# Fitting a minibinder to the sheet edge of a DUF600 protein

The surface to picture is the edge of a beta sheet, with its adjoining face, some loops and a short stretch of helix. It belongs to our target, a DUF600 domain-containing protein from Acinetobacter. An 87-residue minibinder covered it by pairing its third strand with that edge and laying its second helix across the face.

The target sequence: MNNLVEKQTEILNSLLQIMDSSVNGEYQSLQCTFDYYRAEDDNSVSIGEKFFYKKDDELKSEFLIYKNKAVPELVKELHTVMENHTGGNWKEFTLTLDENGKAHTKFIYE

The starting binder: MKLKPGEILIVIIALNEEELIEELIKVLSGFMSPKEVEYMKKKLLETFEEEKENYGDKGYLVIKIEIVDGILNVGIAAKTEEEDLLQ

The predicted pose of the binder on its target:
């Protein structure tokens, strides 16, 4: 139970590091929406990502840059950990690093 | 068409060419279960509608698709032609 918070924090920090390293230069804020879908017919998993950063008061859309399979593995692991401990099955979550350097999460279970 | 491990499929669809989503879905149906196809079509159409509100008919989506250890991984970015002409 106590390890849930630590594990979630580790995964979210890893995702934030990937988001930060995907932008060349300075930025005002980062935002990525991740989605997770498990198909009921064969249990296959699909994962999606939509990444935005704000620079010069403009919102820009880009791809995350990472080595190996870091993002799909991290997103799948986060979903597994949360589903195992809470019983929830979120479909999307948005991870934001705001202009004050504070991280925020929003999960959508629809 | 068949997507091999380590390969990345990149598709560009203009926001005024929404009908091309059906063609992309036909290609993907060779890789995906029927339920994944339903999900992907819904996701792409919803994203198209959202980005048309942001960019109108002058933008386009860049869709990056790969298979990672059996997981279908999809990245989507919205761009405009004016931004790309400078880079």
């Amino acid at each position: 139970m106590n390890n849930l918070v630590e594990k979630q924090t580790e995964i979210l920090n890893s995702l934030l590091q990937i988001m930060d390293s995907s932008v060349n230069g300075e930025y005002q804020s980062l935002q990525c929406t991740f989605d997770y879908y498990r198909a009921e017919d064969d249990n296959s998993v699909s994962i999606g990502e939509k990444f935005f950063y704000k620079k010069d008061d403009e919102l820009k859309s880009e791809f995350l840059i990472y080595k190996n399979k870091a993002v799909p593995e991290l997103v799948k692991e986060l979903h597994t950990v949360m589903e195992n401990h809470t019983g929830g099955n979120w479909k999307e979550f948005t991870l934001t690093l705001d202009e004050n350097g504070k991280a925020h999460t929003k999960f959508i279970y629809e | 068409m068949k997507l091999k491990p380590g390969e990345i499929l990149i598709v560009i669809i203009a926001l005024n060419e929404e009908e091309l989503i059906e063609e992309l879905i036909k290609v993907l149906s060779g890789f995906m279960s029927p339920k994944e196809v339903e999900y992907m079509k819904k996701k792409l159409l919803e994203t198209f509608e959202e980005e048309k509100e942001n960019y109108g008919d002058k933008g386009y989506l860049v869709i990056k698709i790969e298979i990672v250890d059996g997981i279908l991984n999809v990245g989507i970015a919205a761009k405009t032609e004016e931004e790309d002409l400078l880079q």

Every structure and outcome here was predicted by computation, and none was checked by experiment. Each design was made from the best one so far, the incumbent, and compared with it.

## K64D

K64D was expected to weaken binding sharply. Lys64, on the binder's second strand, had rested against the target's Phe63; with aspartate, no reliable bound arrangement emerged. A short, charged side chain probably could not cover an aromatic ring as lysine's long hydrocarbon stem had.

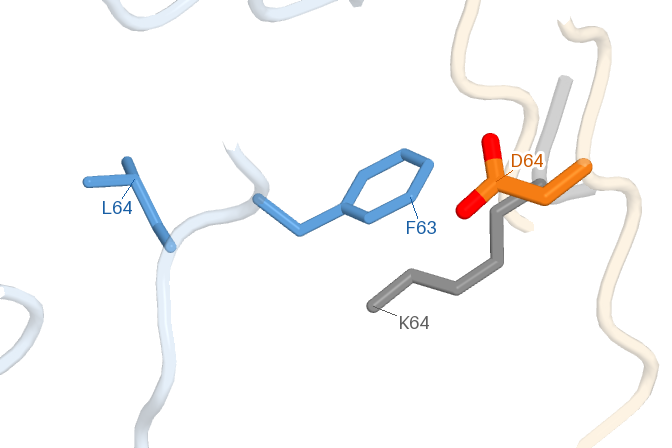
K64D laid onto the earlier design's pose, with the old side chain gray, the new one orange, and target Phe63 and Leu64 blue. Throughout, dashed lines are the polar contacts of just the one model drawn; the text goes by what most predictions agree on, which may be fewer bonds.

## A77V

Predicted binding under A77V was preserved. On the binder's third strand, Ala77 touched target Glu62 and Phe63, and valine reached Ser61 as well. The extra contact brought no clear advantage, so alanine stayed.

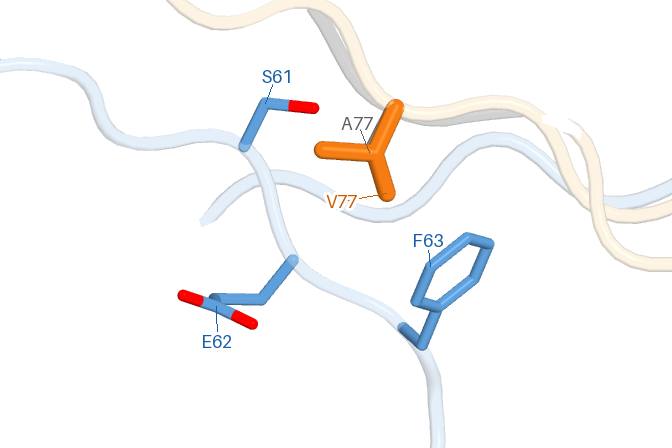
A77V beside target Ser61, Glu62 and Phe63.

## L72I

Should L72I be made, the prediction ran, recognition of the target would improve greatly. Either residue on this third strand made backbone hydrogen bonds with target Val45 and Ile47 and leaned on Ser46. Elsewhere, binder Glu36 gained contact with target Tyr37, but the contacts hardly explained so large a gain. This design became the incumbent.

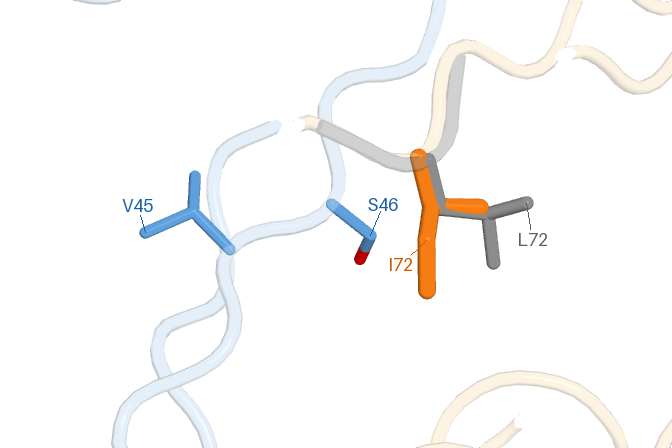
L72I beside target Val45 and Ser46.

## E51R

E51R left modelled binding essentially unchanged. Glutamate and arginine alike only grazed target Phe52 from the binder's second helix, which may be why reversing the charge mattered so little. The swap was not kept.

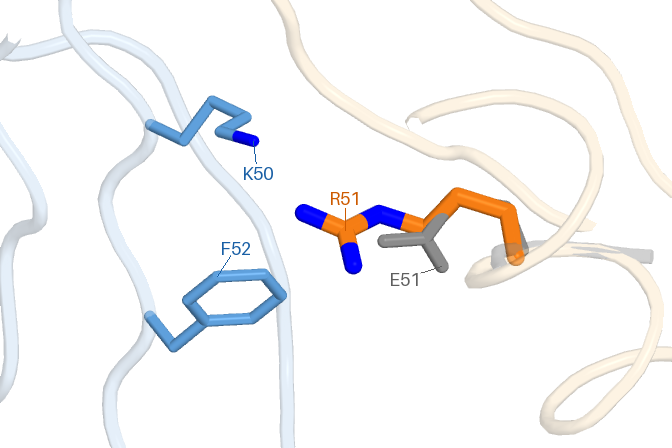
E51R near target Lys50 and Phe52.

## P34E+V74A

Next came P34E+V74A, and predicted binding was diminished. In the binder's helix, Pro34 had only brushed target Asp41, whereas Glu34 made a backbone hydrogen bond to it. On the third strand, Ala74 kept valine's backbone bonds to target Ile47 and Glu49. Binder Lys35 and Glu36 gained contacts, but Lys43 lost its packing against target Asp35. Alanine favors strands less than valine does, a possible cost, though neither swap was tested alone. Both were dropped.

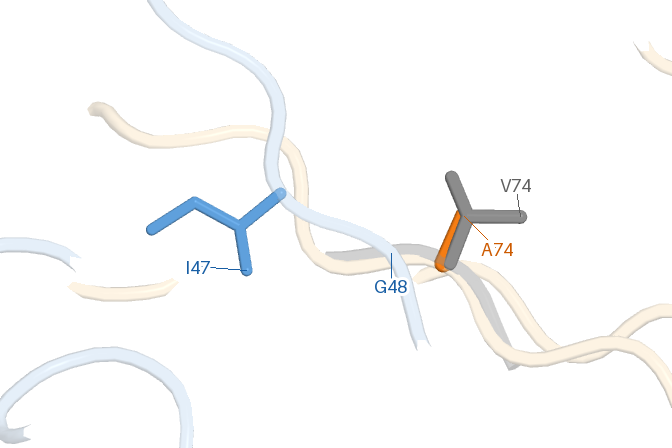
V74A beside target Ile47 and Gly48.

## N73K

The computed effect of N73K was neutral. Asn73, on the binder's third strand, hydrogen-bonded to target Tyr66 and lay against Pro72. Lysine did the same jobs, and the incumbent stood.

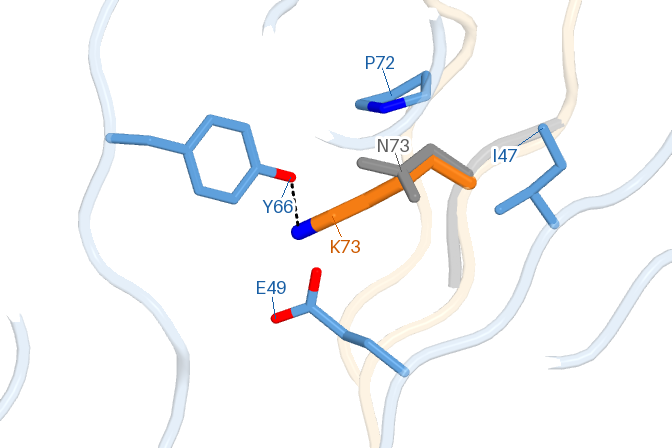
N73K among target Ile47, Glu49, Tyr66 and Pro72.

## V68I

V68I was expected to leave binding as it was. From the binder's second strand, both side chains met target Lys69 and Pro72. Isoleucine's extra carbon apparently added little, and valine remained.

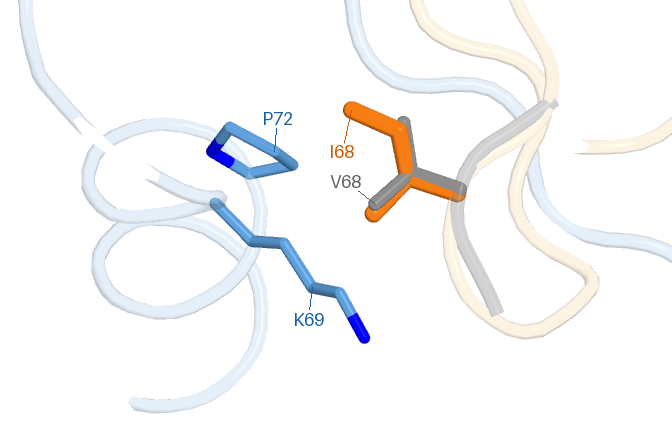
V68I beside target Lys69 and Pro72.

## G70F

Modelled binding under G70F was impaired. In the binder loop before the third strand, phenylalanine scarcely reached target Val45, just like glycine, while binder Glu36 lost a hydrogen bond it made to target Ser46 in the incumbent. Perhaps the turn needed glycine's backbone freedom. Glycine was retained.

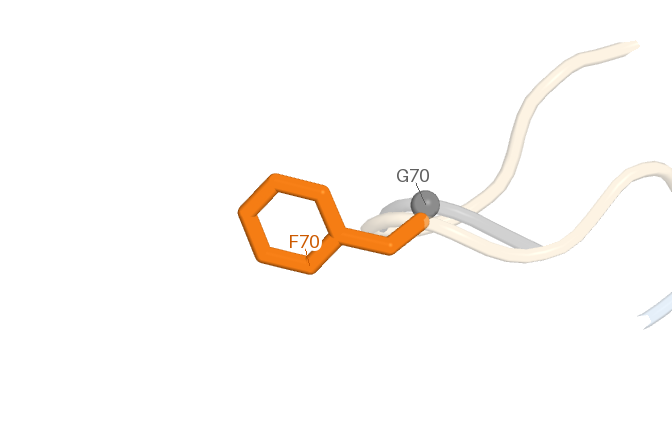
G70F, with no target residue close enough to be drawn.

## Y39V+A77L

Should Y39V+A77L be made, recognition was predicted to deteriorate severely. Tyr39, in the binder's helix, had hydrogen-bonded to target Asp35 and rested on Tyr37, while binder Ala77 sat against target Glu62 and Phe63. After the swaps, the binder could not be placed with confidence. Valine lacks tyrosine's hydroxyl and reach, and leucine may have crowded the strand, so either could have been responsible. Neither was kept.

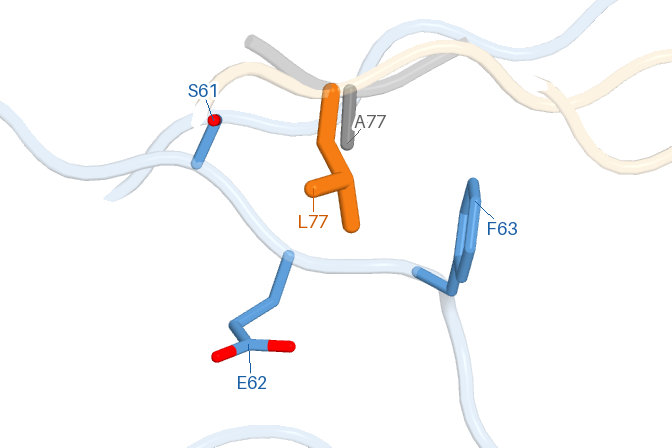
A77L with target Ser61, Glu62 and Phe63.

## E36A

E36A strengthened predicted binding. Notice that it did so while giving up contacts: Glu36, in the binder's helix, had touched target Tyr37 and hydrogen-bonded to Ser46, whereas alanine merely skimmed Tyr37, Ala39 and Ser44. Binder Ser33, meanwhile, settled against target Asp42. A small, uncharged residue plausibly sat more easily beside the target's acidic loop, Glu40 to Asp42. This design took over as incumbent.

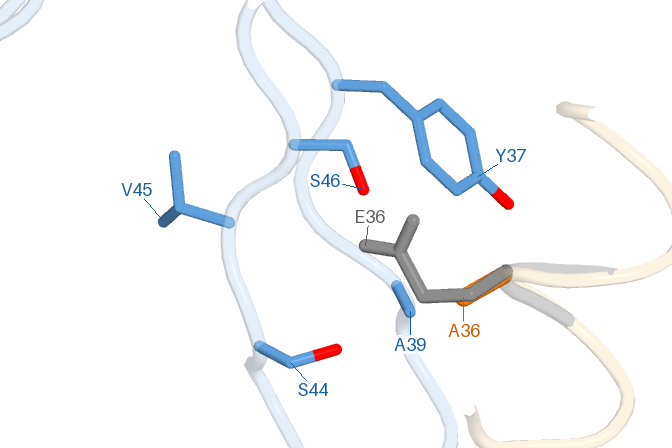
E36A among target Tyr37, Ala39, Ser44, Val45 and Ser46.

## M40Q+G75N

Here M40Q+G75N was examined, and computed binding was enhanced. In the binder's helix, Met40 had no steady partner, but Gln40 hydrogen-bonded to target Ser46. On the third strand, Gly75 had hardly met target Glu49 and Phe63; Asn75 pressed against both and bonded to the Glu49 backbone.

Binder Thr47 also gained a hydrogen bond to target Lys50, and binder Glu51 a contact with target Phe52. In exchange, binder Asn73 and Val74 lost their bonds to target Tyr66 and Glu49, respectively. Amides seemed to suit these polar partners, though the credit could not be divided. Both swaps passed into the new incumbent.

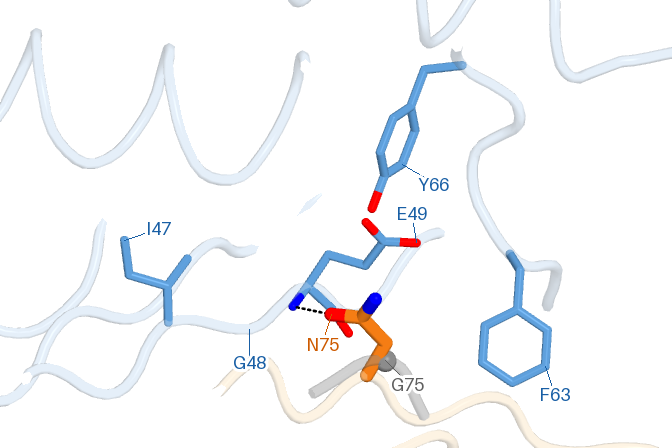
G75N among target Ile47, Gly48, Glu49, Phe63 and Tyr66.

## E17K

The effect of E17K on predicted binding was neutral. This binder loop position made no lasting contact with the target with either charge, and the swap was left behind.

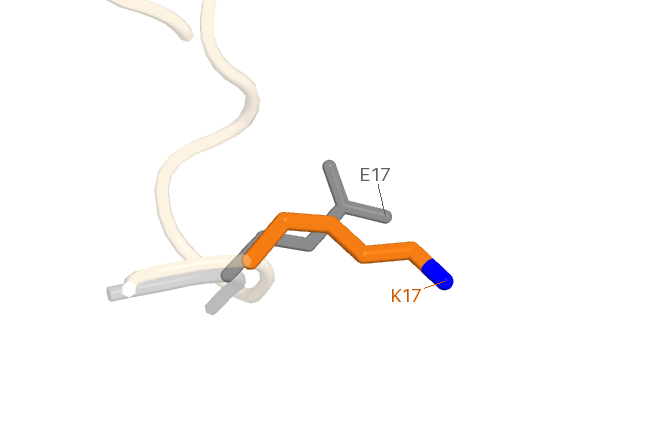
E17K, with no target residue near enough to appear.

## S33R

S33R was expected to leave binding about the same. Ser33, in a binder loop, hydrogen-bonded to target Asp41 and touched Asp42; arginine kept only the latter contact. Binder Lys35 and Tyr39 gained packing against target Ala39 and Ser46, respectively, perhaps offsetting the loss. Serine stayed.

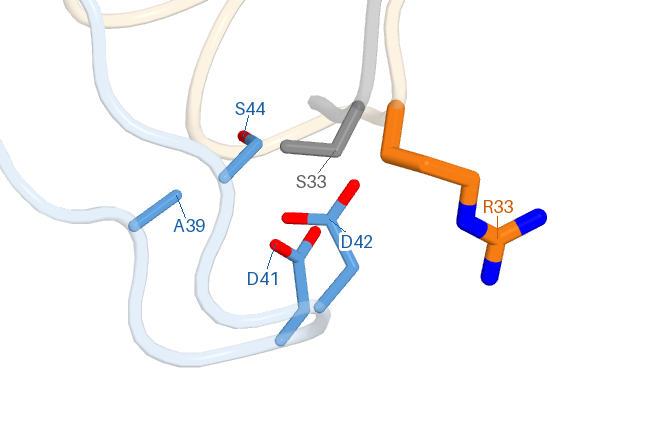
S33R near target Ala39, Asp41, Asp42 and Ser44.

## T47W

Computed binding under T47W was impaired. In the binder's helix, tryptophan still lay against target Lys50 but lost threonine's hydrogen bond to it. Binder Lys43 traded its salt bridge with target Asp35 for one with Glu92, and binder Glu46 came close to that same negative charge. The bulky ring probably disturbed this polar network, and the incumbent held.

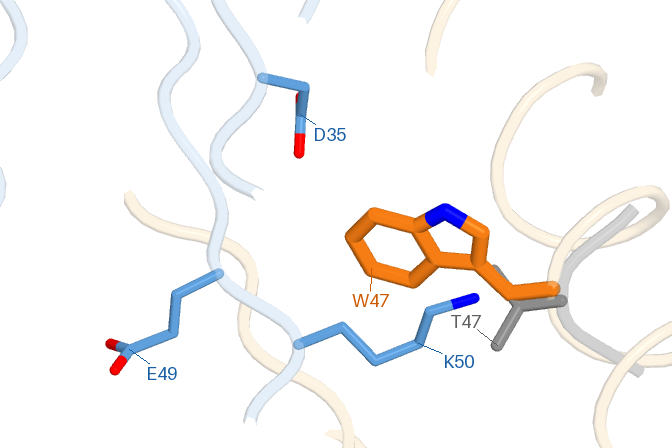
T47W beside target Asp35, Glu49 and Lys50.

## I72A

Should I72A be made, recognition was predicted to continue much as before. Alanine kept the binder strand's backbone bonds to target Val45 and Ile47 and its contact with Ser46. Think back to L72I: isoleucine's preference for strands would be a tempting explanation, yet alanine lacks that preference and did about as well in this later background. Perhaps leucine's shape had simply fitted poorly. Isoleucine remained.

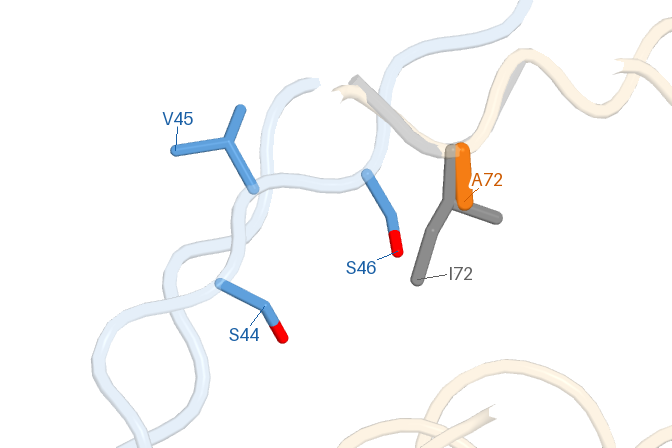
I72A beside target Ser44, Val45 and Ser46.

## I72L+K79V

I72L+K79V weakened modelled binding. Leucine preserved the contacts at binder position 72. Farther along the strand, Lys79 had made a salt bridge with target Glu62 and a hydrogen bond to the Ser61 backbone, and valine held on to neither. That loss, the return of leucine, or both could account for the decline. The pair was dropped.

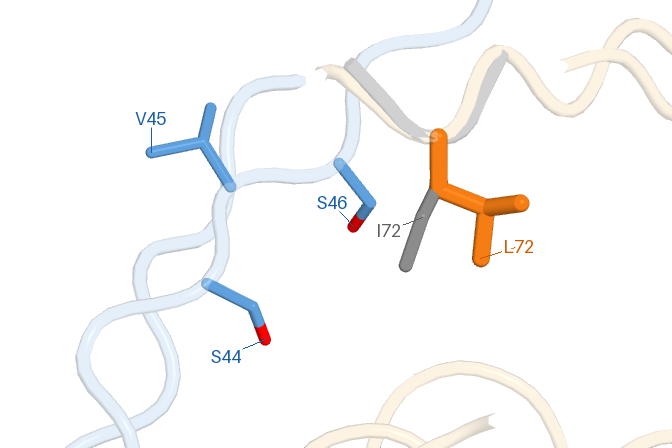
I72L beside target Ser44, Val45 and Ser46.

## A36R

Here the swap was A36R, and predicted binding was diminished. Where alanine in the binder's helix had made only glancing contact, arginine lay against target Tyr37, Ala39 and Ser46 and hydrogen-bonded to Ser44, Ser46 and the Tyr37 backbone. But binder Lys43 lost its packing and salt bridge with target Asp35, pairing with Glu92 instead, a switch also seen with T47W. Accommodating a long side chain may have cost more than its new contacts repaid. Alanine was kept.

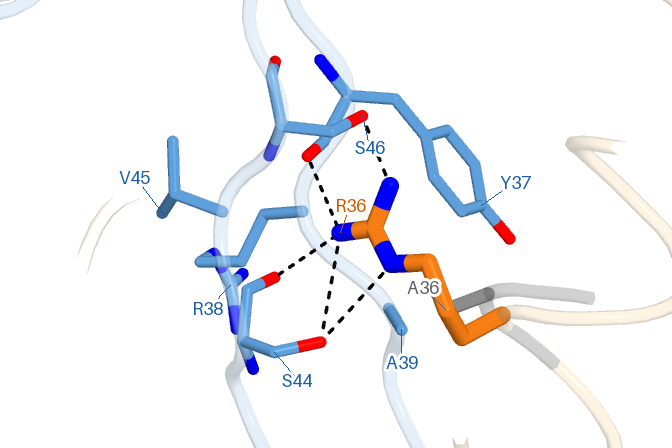
A36R among target Tyr37, Arg38, Ala39, Ser44, Val45 and Ser46.

## E36A+M40Q+L72I+G75N

The best design overall carried E36A+M40Q+L72I+G75N. It was predicted to bind far better than the start, with a confidently modelled interface.

Its sequence: MKLKPGEILIVIIALNEEELIEELIKVLSGFMSPKAVEYQKKKLLETFEEEKENYGDKGYLVIKIEIVDGIINVNIAAKTEEEDLLQ

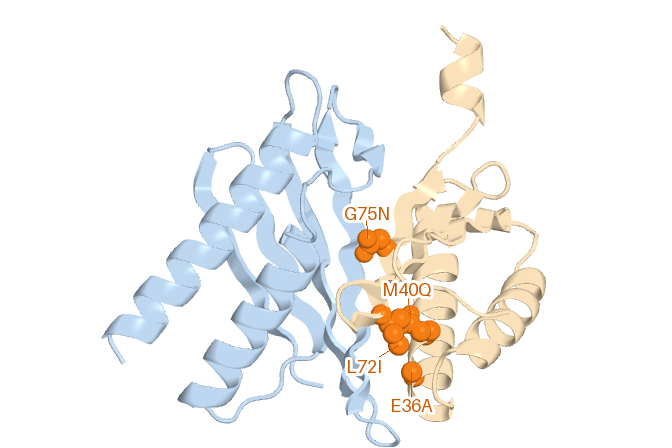
The whole final complex, with the target pale blue, the binder pale orange, and side chains that differ from the start as orange spheres.

So what did this target want? The predictions favored a binder strand whose backbone paired with target Val45, Ile47 and Glu49, with isoleucine or alanine rather than leucine at binder position 72. They favored the long Lys64 over aspartate against target Phe63, accepted alanine or valine at binder position 77, and preferred glycine to phenylalanine at 70.

Along the binder's helix, they favored small Ala36 near the acidic loop and compact, polar Thr47 against target Lys50, with binder Lys43 bridging to target Asp35. Support for the amides Gln40 and Asn75, the aromatic hydrogen bond donor Tyr39, and positive Lys79 opposite target Glu62 came only from paired swaps, so it was less certain. What the predictions discouraged was stripping away those polar contacts or putting long or bulky side chains at binder positions 36 and 47, even when they touched more of the target.